User: The target is a nucleotidyltransferase substrate binding protein (TIGR01987 family) from Gammaproteobacteria.

Target sequence: MKAETHDAMSYFSKALLRFAEALAEDESNPLAIDGSIQRFEFCFELGWKLLKKMLLDIEGIDALSPKKCLQFAFQLEWIEDEQAWLSMLNDRNLISHTYREEYAREIYSHLPLHLKSMQRLQERLMVIIQGA

Starting minibinder: MSEEEKARRIAAIKAFYKAVRPKISKAFREAPFAGDSELTMELYDLFESTYETLNEMIREILAA

Co-folded model of the target and the binder:
């Protein structure tokens, strides 16, 4: 397994810890919603870039988009719930293109389930990396 | 410090964060995938440092 992949895994794991901490914080913090959304966005980007790297290194698959990475990961059973991840992609796209205050609260409400899905991926990828 | 002044200062901090966050997000999203995770990590660290600093400022305002 290449050193770059181990580094990418480490950064994904670090970002997930920070994301979990953000969701455990009291919502009375005026920055909590936007900060948690930002941490979700970082985790999603780190996660799909990690998937892209692993698809290439382990399977020789050159996935050219987040959606393709998720589709291949689902086919390989690296993720178990493709629809959960497509919902994350939808939220990430909303943040990128049309982020408004009204969308922020809705996206924030999705984040606990997104975190759980990402933590399951982290656990799965750790097993794959150690077996490689 | 009056409750009005606390609210005004916190609103200014929120406005600053809202102006900066999309630029960090865009740069993070657009960072090259060709093995260049270094920029991605630098942007992540920039966000974390900025966010913590702003939270410290908010905590000081609320305690004043």
């Amino acid at each position: 397994m290449k050193a770059e992949t181990h580094d990418a895994m480490s950064y994904f794991s670090k970002a997930l810890l920070r994301f979990a901490e953000a969701l455990a914080e009291d919502e009375s913090n005026p920055l909590a919603i936007d900060g948690s959304i930002q941490r979700f966005e970082f985790c999603f980007e780190l996660g799909w870039k990690l998937l892209k790297k692993m698809l290439l290194d382990i399977e020789g698959i050159d996935a050219l988009s987040p959606k393709k990475c998720l589709q291949f990961a689902f086919q390989l059973e690296w993720i178990e719930d493709e629809q959960a991840w497509l919902s994350m992609l939808n939220d990430r796209n909303l943040i990128s293109h049309t982020y408004r205050e009204e969308y922020a609260r809705e996206i924030y409400s999705h984040l606990p389930l997104h975190l759980k899905s990402m933590q399951r991926l982290q656990e799965r990828l750790m097993v794959i990396i150690q077996g490689a | 410090m009056s409750e009005e002044e606390k609210a005004r200062r916190i609103a200014a901090i929120k406005a600053f964060y809202k102006a900066v966050r999309p630029k960090i997000s865009k740069a993070f999203r657009e960072a090259p995938f060709a093995g260049d995770s270094e920029l991605t990590m630098e942007l992540y660290d920039l966000f974390e440092s900025t966010y913590e600093t702003l939270n410290e400022m908010i905590r000081e305002i609320l305690a004043a």

Reply: All structures and binding outcomes here are predictions, with no experiments behind them.

User: Does the K14V/R21H variant show enhanced predicted affinity over the starting design?

Reply: No, comparable. Binder Val14 keeps the lysine's contact with target Pro30 but loses Leu31. Binder His21 still reaches target Gln38, without the arginine's salt bridge to Glu41 or contact with Tyr99. New packing by binder Met41 and Tyr44 may compensate. The start remains the working design.

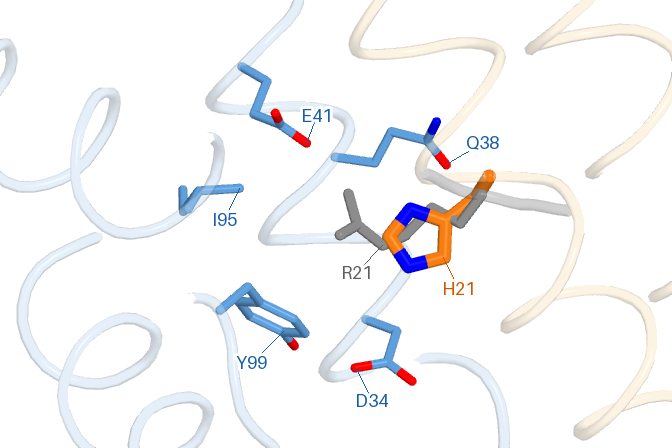
R21H near target Gln38, Glu41 and Tyr99, with the old side chain gray, the new one orange and target residues blue. Here and below, any dashes link polar atoms that lie close in one sampled model; a bond that most other predictions lack is treated as absent in the text.

User: Is modelled binding enhanced by K18Q/G35A?

Reply: No, essentially unaltered, so neither mutation is kept. Binder Lys18 forms salt bridges with target Asp34 and Glu101, and the glutamine's hydrogen bond to Asp34 may be an adequate substitute. Binder loop position 35 has no lasting target contact either way.

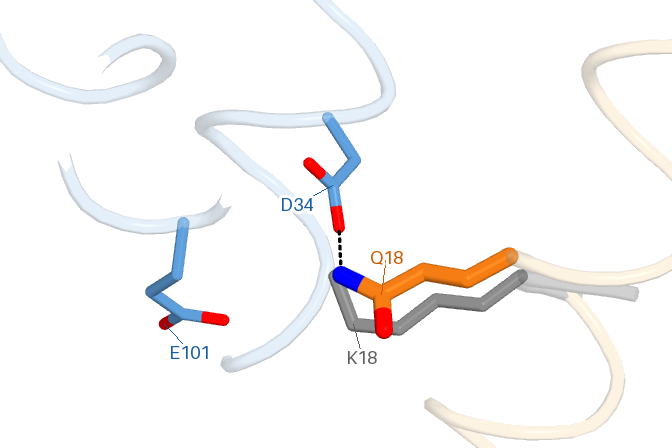
K18Q beside target Asp34 and Glu101.

User: What is the expected affinity change for F33Y?

Reply: None to speak of. Either ring rests against target Lys49, so the added hydroxyl seems to offer little, while binder Phe28 loses its backbone hydrogen bond to that lysine. The working design keeps Phe33.

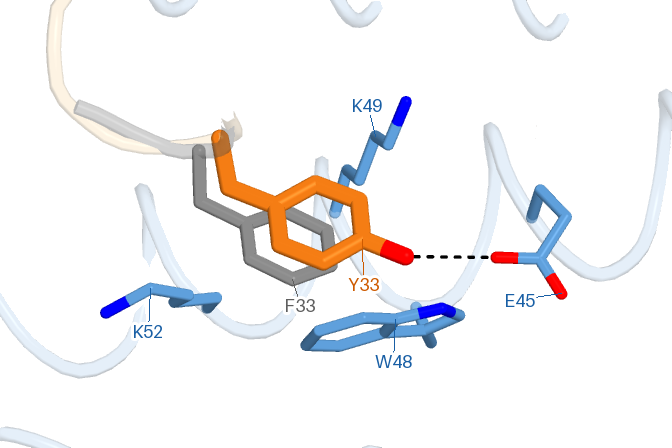
F33Y with target Glu45, Trp48, Lys49 and Lys52.

User: Does I10A/L62R confer improved recognition of the target?

Reply: Yes, predicted recognition improves. Binder Ala10 gives up most of the isoleucine's contact with target Pro30, but Arg62 hydrogen-bonds to the backbone of target Ser28, which a leucine side chain cannot do. Binder Ile13 also meets target Leu31, and binder Arg21 pairs with target Asp34. The mutations' contributions cannot be separated, and both enter the working design.

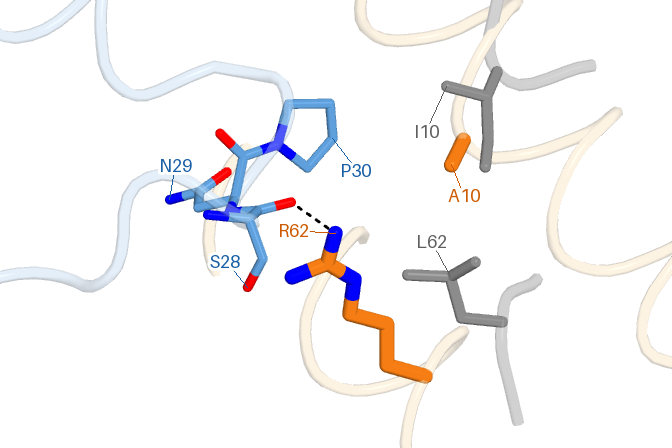
L62R and I10A around target Ser28, Asn29 and Pro30.

User: Does F33D/E48I show enhanced computed affinity over this working design?

Reply: No, diminished, and it is dropped. Binder Asp33 loses the ring's packing against target Lys49. Binder Ile48 touches target Arg18 and Arg39 but cannot reproduce the glutamate's salt bridge to Arg39. Either loss could matter, and the binder also shifts on the target.

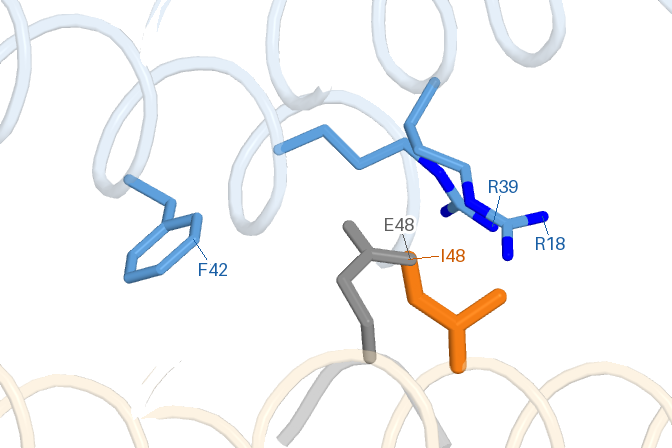
E48I among target Arg18, Arg39 and Phe42.

User: Is binding enhanced by S37D?

Reply: No, it is predicted to be essentially unaltered. Binder Ser37 only grazes target Glu4 and Lys53, whereas aspartate forms a salt bridge with Lys53. That pairing brings no evident benefit here, so the working design is unchanged.

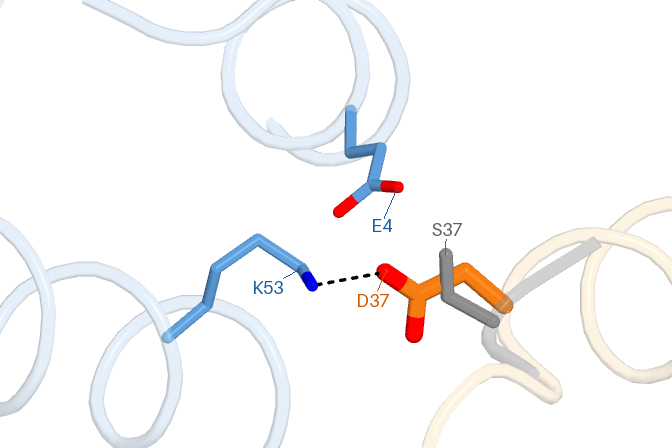
S37D with target Glu4 and Lys53.

User: What affinity change is expected for R29Y/Y44W?

Reply: A large decrease. Binder Tyr29 keeps the arginine's contacts with target Glu45, Arg92 and Ser96 and hydrogen-bonds to Glu41. Binder Trp44 retains target Ala15 and Phe42 but trades Tyr11, Lys14 and Leu46 for Arg18. Removing positive charge near the glutamates, or fitting a larger ring at 44, may be responsible. Neither is kept.

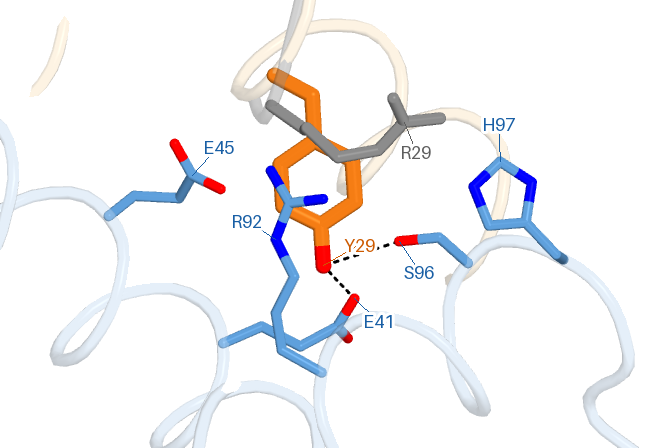
R29Y against target Glu41, Glu45, Arg92 and Ser96.

User: Does F28V improve recognition?

Reply: No, modelled recognition worsens sharply. Binder Phe28 spans target Phe42, Glu45 and Leu46, while valine reaches only Phe42, and binder Ile24 loses its own contact with that residue. A short, branched side chain seems unable to cover this stretch of helix, so the phenylalanine stays.

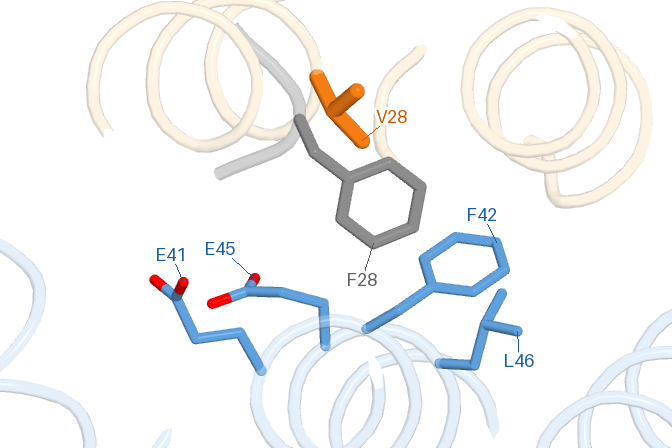
F28V facing target Phe42, Glu45 and Leu46.

User: Does R21N/N55I show higher predicted affinity than the working design?

Reply: No, much lower. Binder Asn21 hydrogen-bonds to target Gln38 but lacks the arginine's salt bridges to Asp34 and Glu41. Binder Ile55 exchanges a hydrogen bond to target Asn29 for packing against Glu25 and Leu31. The earlier His21 variant was tolerated, so losing arginine may not be the whole explanation. Both mutations are discarded.

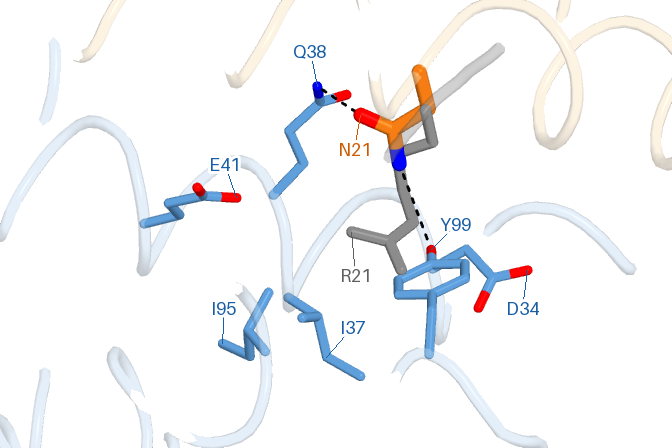
R21N near target Asp34, Gln38, Glu41 and Tyr99.

User: Is binding enhanced by F28R?

Reply: No, computed binding is greatly diminished. Binder Arg28 merely brushes target Glu41 and Phe42, abandoning the ring's packing across Phe42, Glu45 and Leu46. Despite the nearby acids, this site appears to prefer a broad nonpolar surface. The working design retains Phe28.

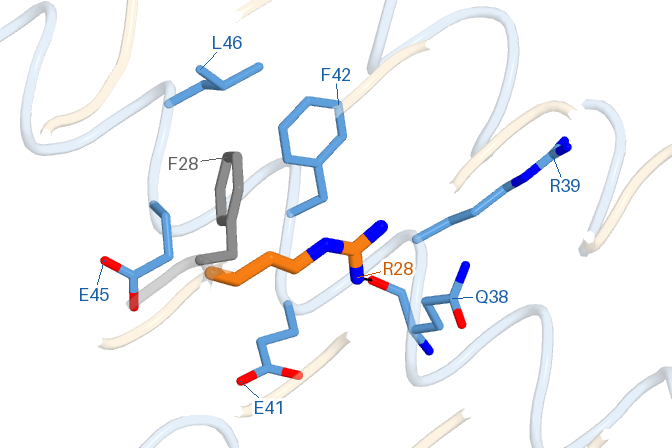
F28R with target Glu41, Phe42, Glu45 and Leu46.

User: What is the expected affinity change for Y17Q/S25N?

Reply: A large decrease. In the working design, which stands, Tyr17 lies over target Leu31, Asp34 and Gly35, and binder Ser25 hydrogen-bonds to target Gln38 and Glu41. The variant cannot be placed reliably on the target, so its contacts are unknown and neither mutation can be singled out.

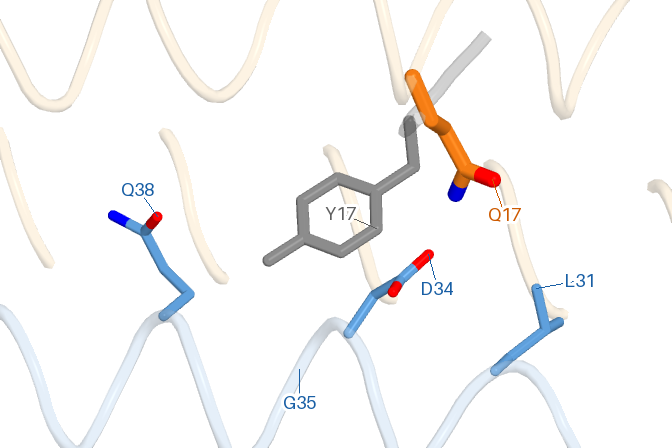
The Y17Q site with target Leu31, Asp34, Gly35 and Gln38.

User: Does K14H confer improved recognition?

Reply: No, predicted recognition worsens, and the lysine stays. Binder His14 preserves packing against target Pro30 and Leu31 and adds hydrogen bonds to Asp34 and the Pro30 backbone, so its own contacts do not explain the decline. The cost may lie elsewhere, as binder Ile13 leaves target Leu31 and binder Arg21 loses its salt bridge to target Asp34.

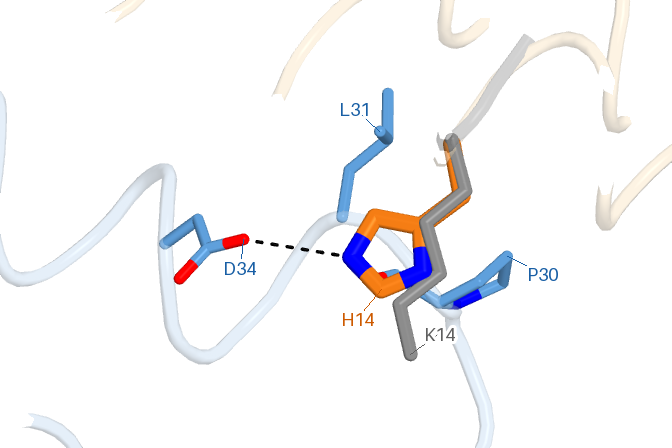
K14H beside target Pro30, Leu31 and Asp34.

User: Does E48M show enhanced affinity over the working design?

Reply: No, expected affinity falls steeply. Binder Met48 lies against target Arg39 and Phe42, but the glutamate's salt bridge to Arg39 and contact with Arg18 disappear. This lone mutation suggests that nonpolar packing cannot replace negative charge beside these arginines. The binder keeps Glu48.

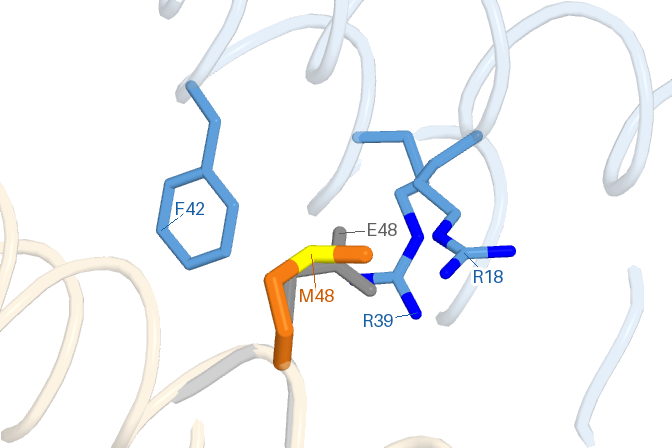
E48M among target Arg18, Arg39 and Phe42.

User: Is modelled binding enhanced by K14M/A31D?

Reply: No, diminished. Binder Met14 holds target Leu31 but loses Pro30. Binder Asp31 makes a backbone hydrogen bond to target Lys49, which the alanine hardly reached, while binder Phe33 comes away from that lysine. Lost packing may outweigh the new bond, and neither mutation carries forward.

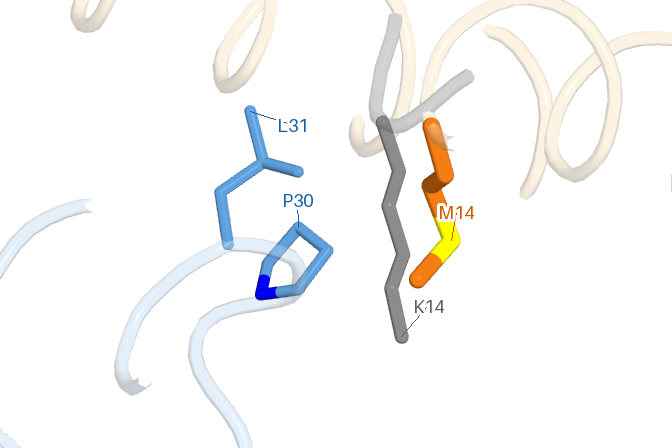
K14M next to target Pro30 and Leu31.

User: What affinity change is expected for S37D/F47G?

Reply: An increase, and both join the working design. Binder Asp37 again pairs with target Lys53, while Gly47 gives up the ring's packing against target Phe42. Binder Glu48 gains a salt bridge with target Arg18. Since S37D alone was neutral, F47G appears to matter, by itself or in combination. Removing bulk may let neighbouring residues settle better, though the glycine's own contacts do not explain the gain.

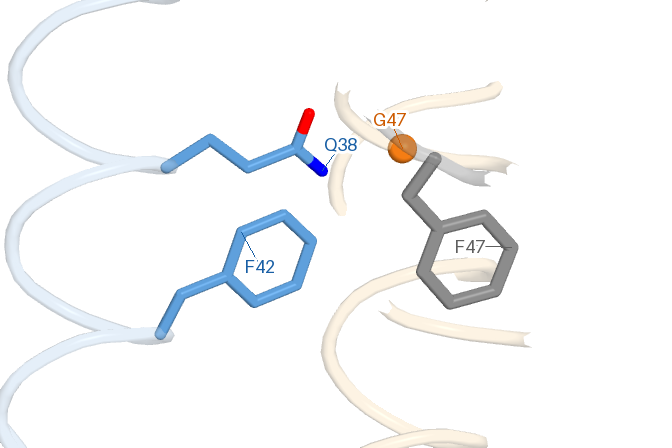
F47G opposite target Gln38 and Phe42.

User: Does R29N/E48L improve recognition of the target?

Reply: No, computed recognition worsens. Binder Asn29 retains only target Glu45, losing the arginine's salt bridge to Glu41 and packing against Arg92 and Ser96. Binder Leu48 touches target Arg18 and Arg39 without the glutamate's salt bridges. Both mutations remove complementary charges, a plausible cause, and both are set aside.

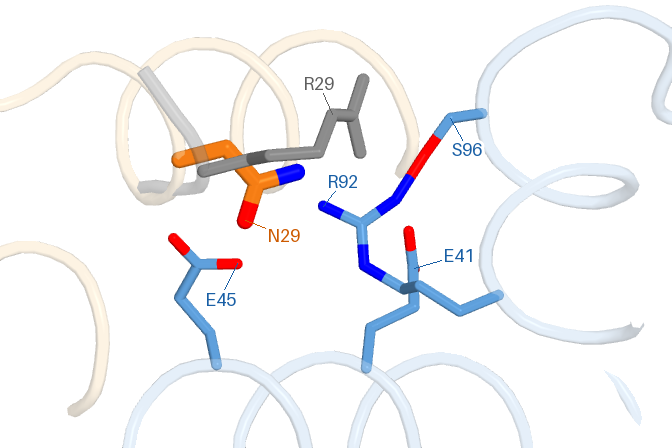
R29N with target Glu41, Glu45, Arg92 and Ser96.

User: Does P32V show enhanced predicted affinity over the working design?

Reply: Yes, enhanced. Binder Pro32 has no persistent target contact, whereas valine nestles against target Glu45, Trp48 and Lys49. A compact nonpolar group probably suits the tryptophan ring and the carbon stretches of its charged neighbours. Binder Asp37 also gains a salt bridge to target Lys49. P32V is carried forward.

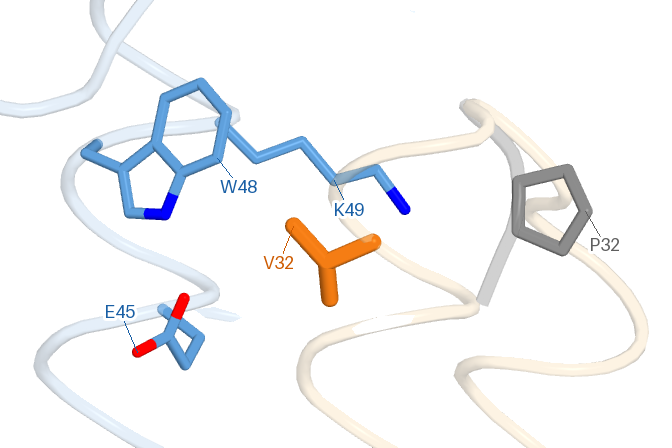
P32V near target Glu45, Trp48 and Lys49, with the old binder laid onto the new pose.

User: Is binding enhanced by R29H/V32Y?

Reply: No, it is predicted to weaken greatly. Binder His29 hydrogen-bonds to target Glu45 but loses the arginine's links to Glu41 and Ser96. Binder Tyr32 keeps the valine's partners and adds hydrogen bonds, yet binder Asp37 separates from target Lys53. Lost charge pairing or the bulkier ring could be responsible. The working design stands.

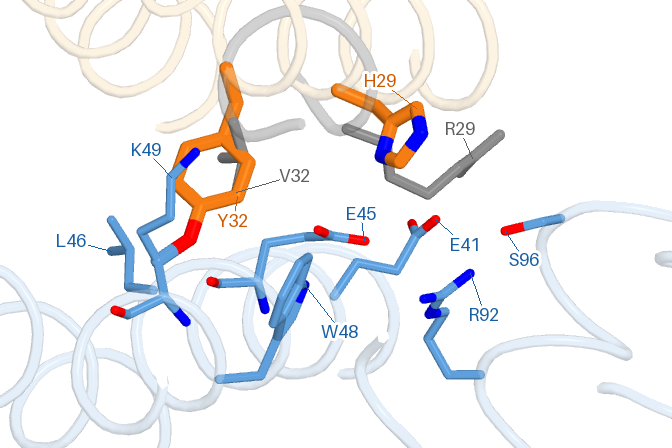
V32Y and R29H with target Glu41, Glu45, Trp48, Lys49 and Ser96.

User: What is the expected affinity change for F28K/L43F?

Reply: A large decrease, so neither is kept. Binder Lys28 forms a salt bridge with target Glu41 in place of the ring's packing across Phe42, Glu45 and Leu46. Binder Phe43 loses even the leucine's faint contact with target Phe42. The result fits the other replacements of binder Phe28, although L43F may contribute.

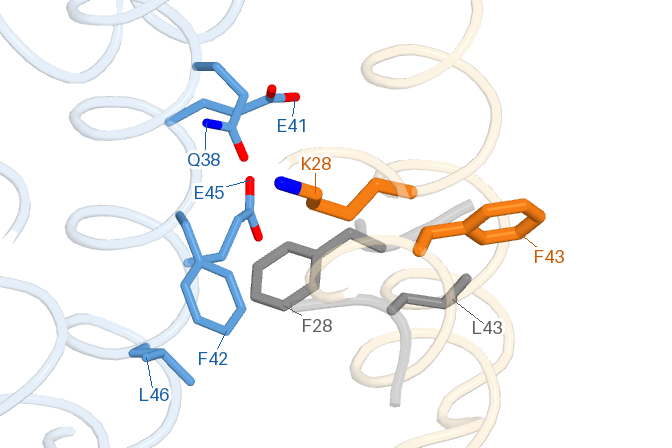
F28K and L43F with target Glu41, Phe42, Glu45 and Leu46.

User: Which design is best overall?

Reply: The one carrying I10A/P32V/S37D/F47G/L62R. Its predicted binding is far better than that of the start, and its interface is modelled with confidence.

Final sequence: MSEEEKARRAAAIKAFYKAVRPKISKAFREAVFAGDDELTMELYDLGESTYETLNEMIREIRAA

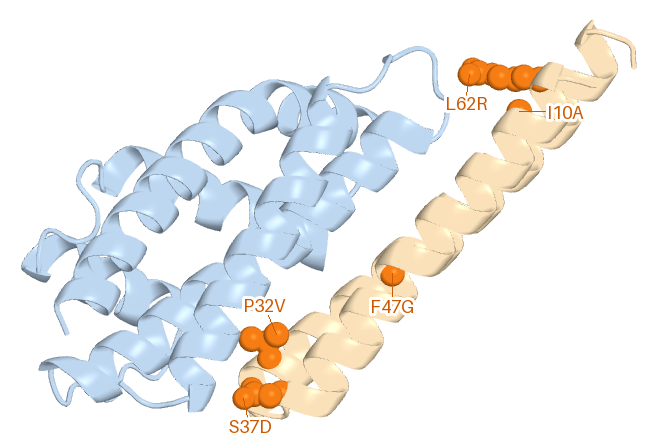
The whole final complex, target pale blue and binder pale orange, with side chains that differ from the start as orange spheres.

User: What does this target want from a binder?

Reply: The predictions favor nonpolar packing flanked by complementary charges. The clearest cases, each isolated by a single mutation, are binder Phe28, whose ring covers target Phe42, Glu45 and Leu46, and binder Glu48, whose acid meets target Arg18 and Arg39. They also favor a compact nonpolar residue such as binder Val32 against target Trp48.

With less certainty, because the mutations came in pairs, they favor binder Arg21 and Arg29 along the acidic surface around target Asp34 and Glu41, binder Tyr17 over target Leu31, and a small polar binder Ser25 beside target Gln38. At the target loop from Ser28 to Pro30, the best design uses Lys14 and Ile58 for packing and Asn55 and Arg62 for hydrogen bonds. Glycine at binder position 47 is favored in the company of Asp37.

They disfavor small or charged replacements at binder position 28, nonpolar ones at 48 and histidine at 14, and every variant that replaces binder Arg29 fares worse. An added hydrogen bond or salt bridge is no guarantee of better predicted binding, especially when existing packing or charge pairing is lost along the way.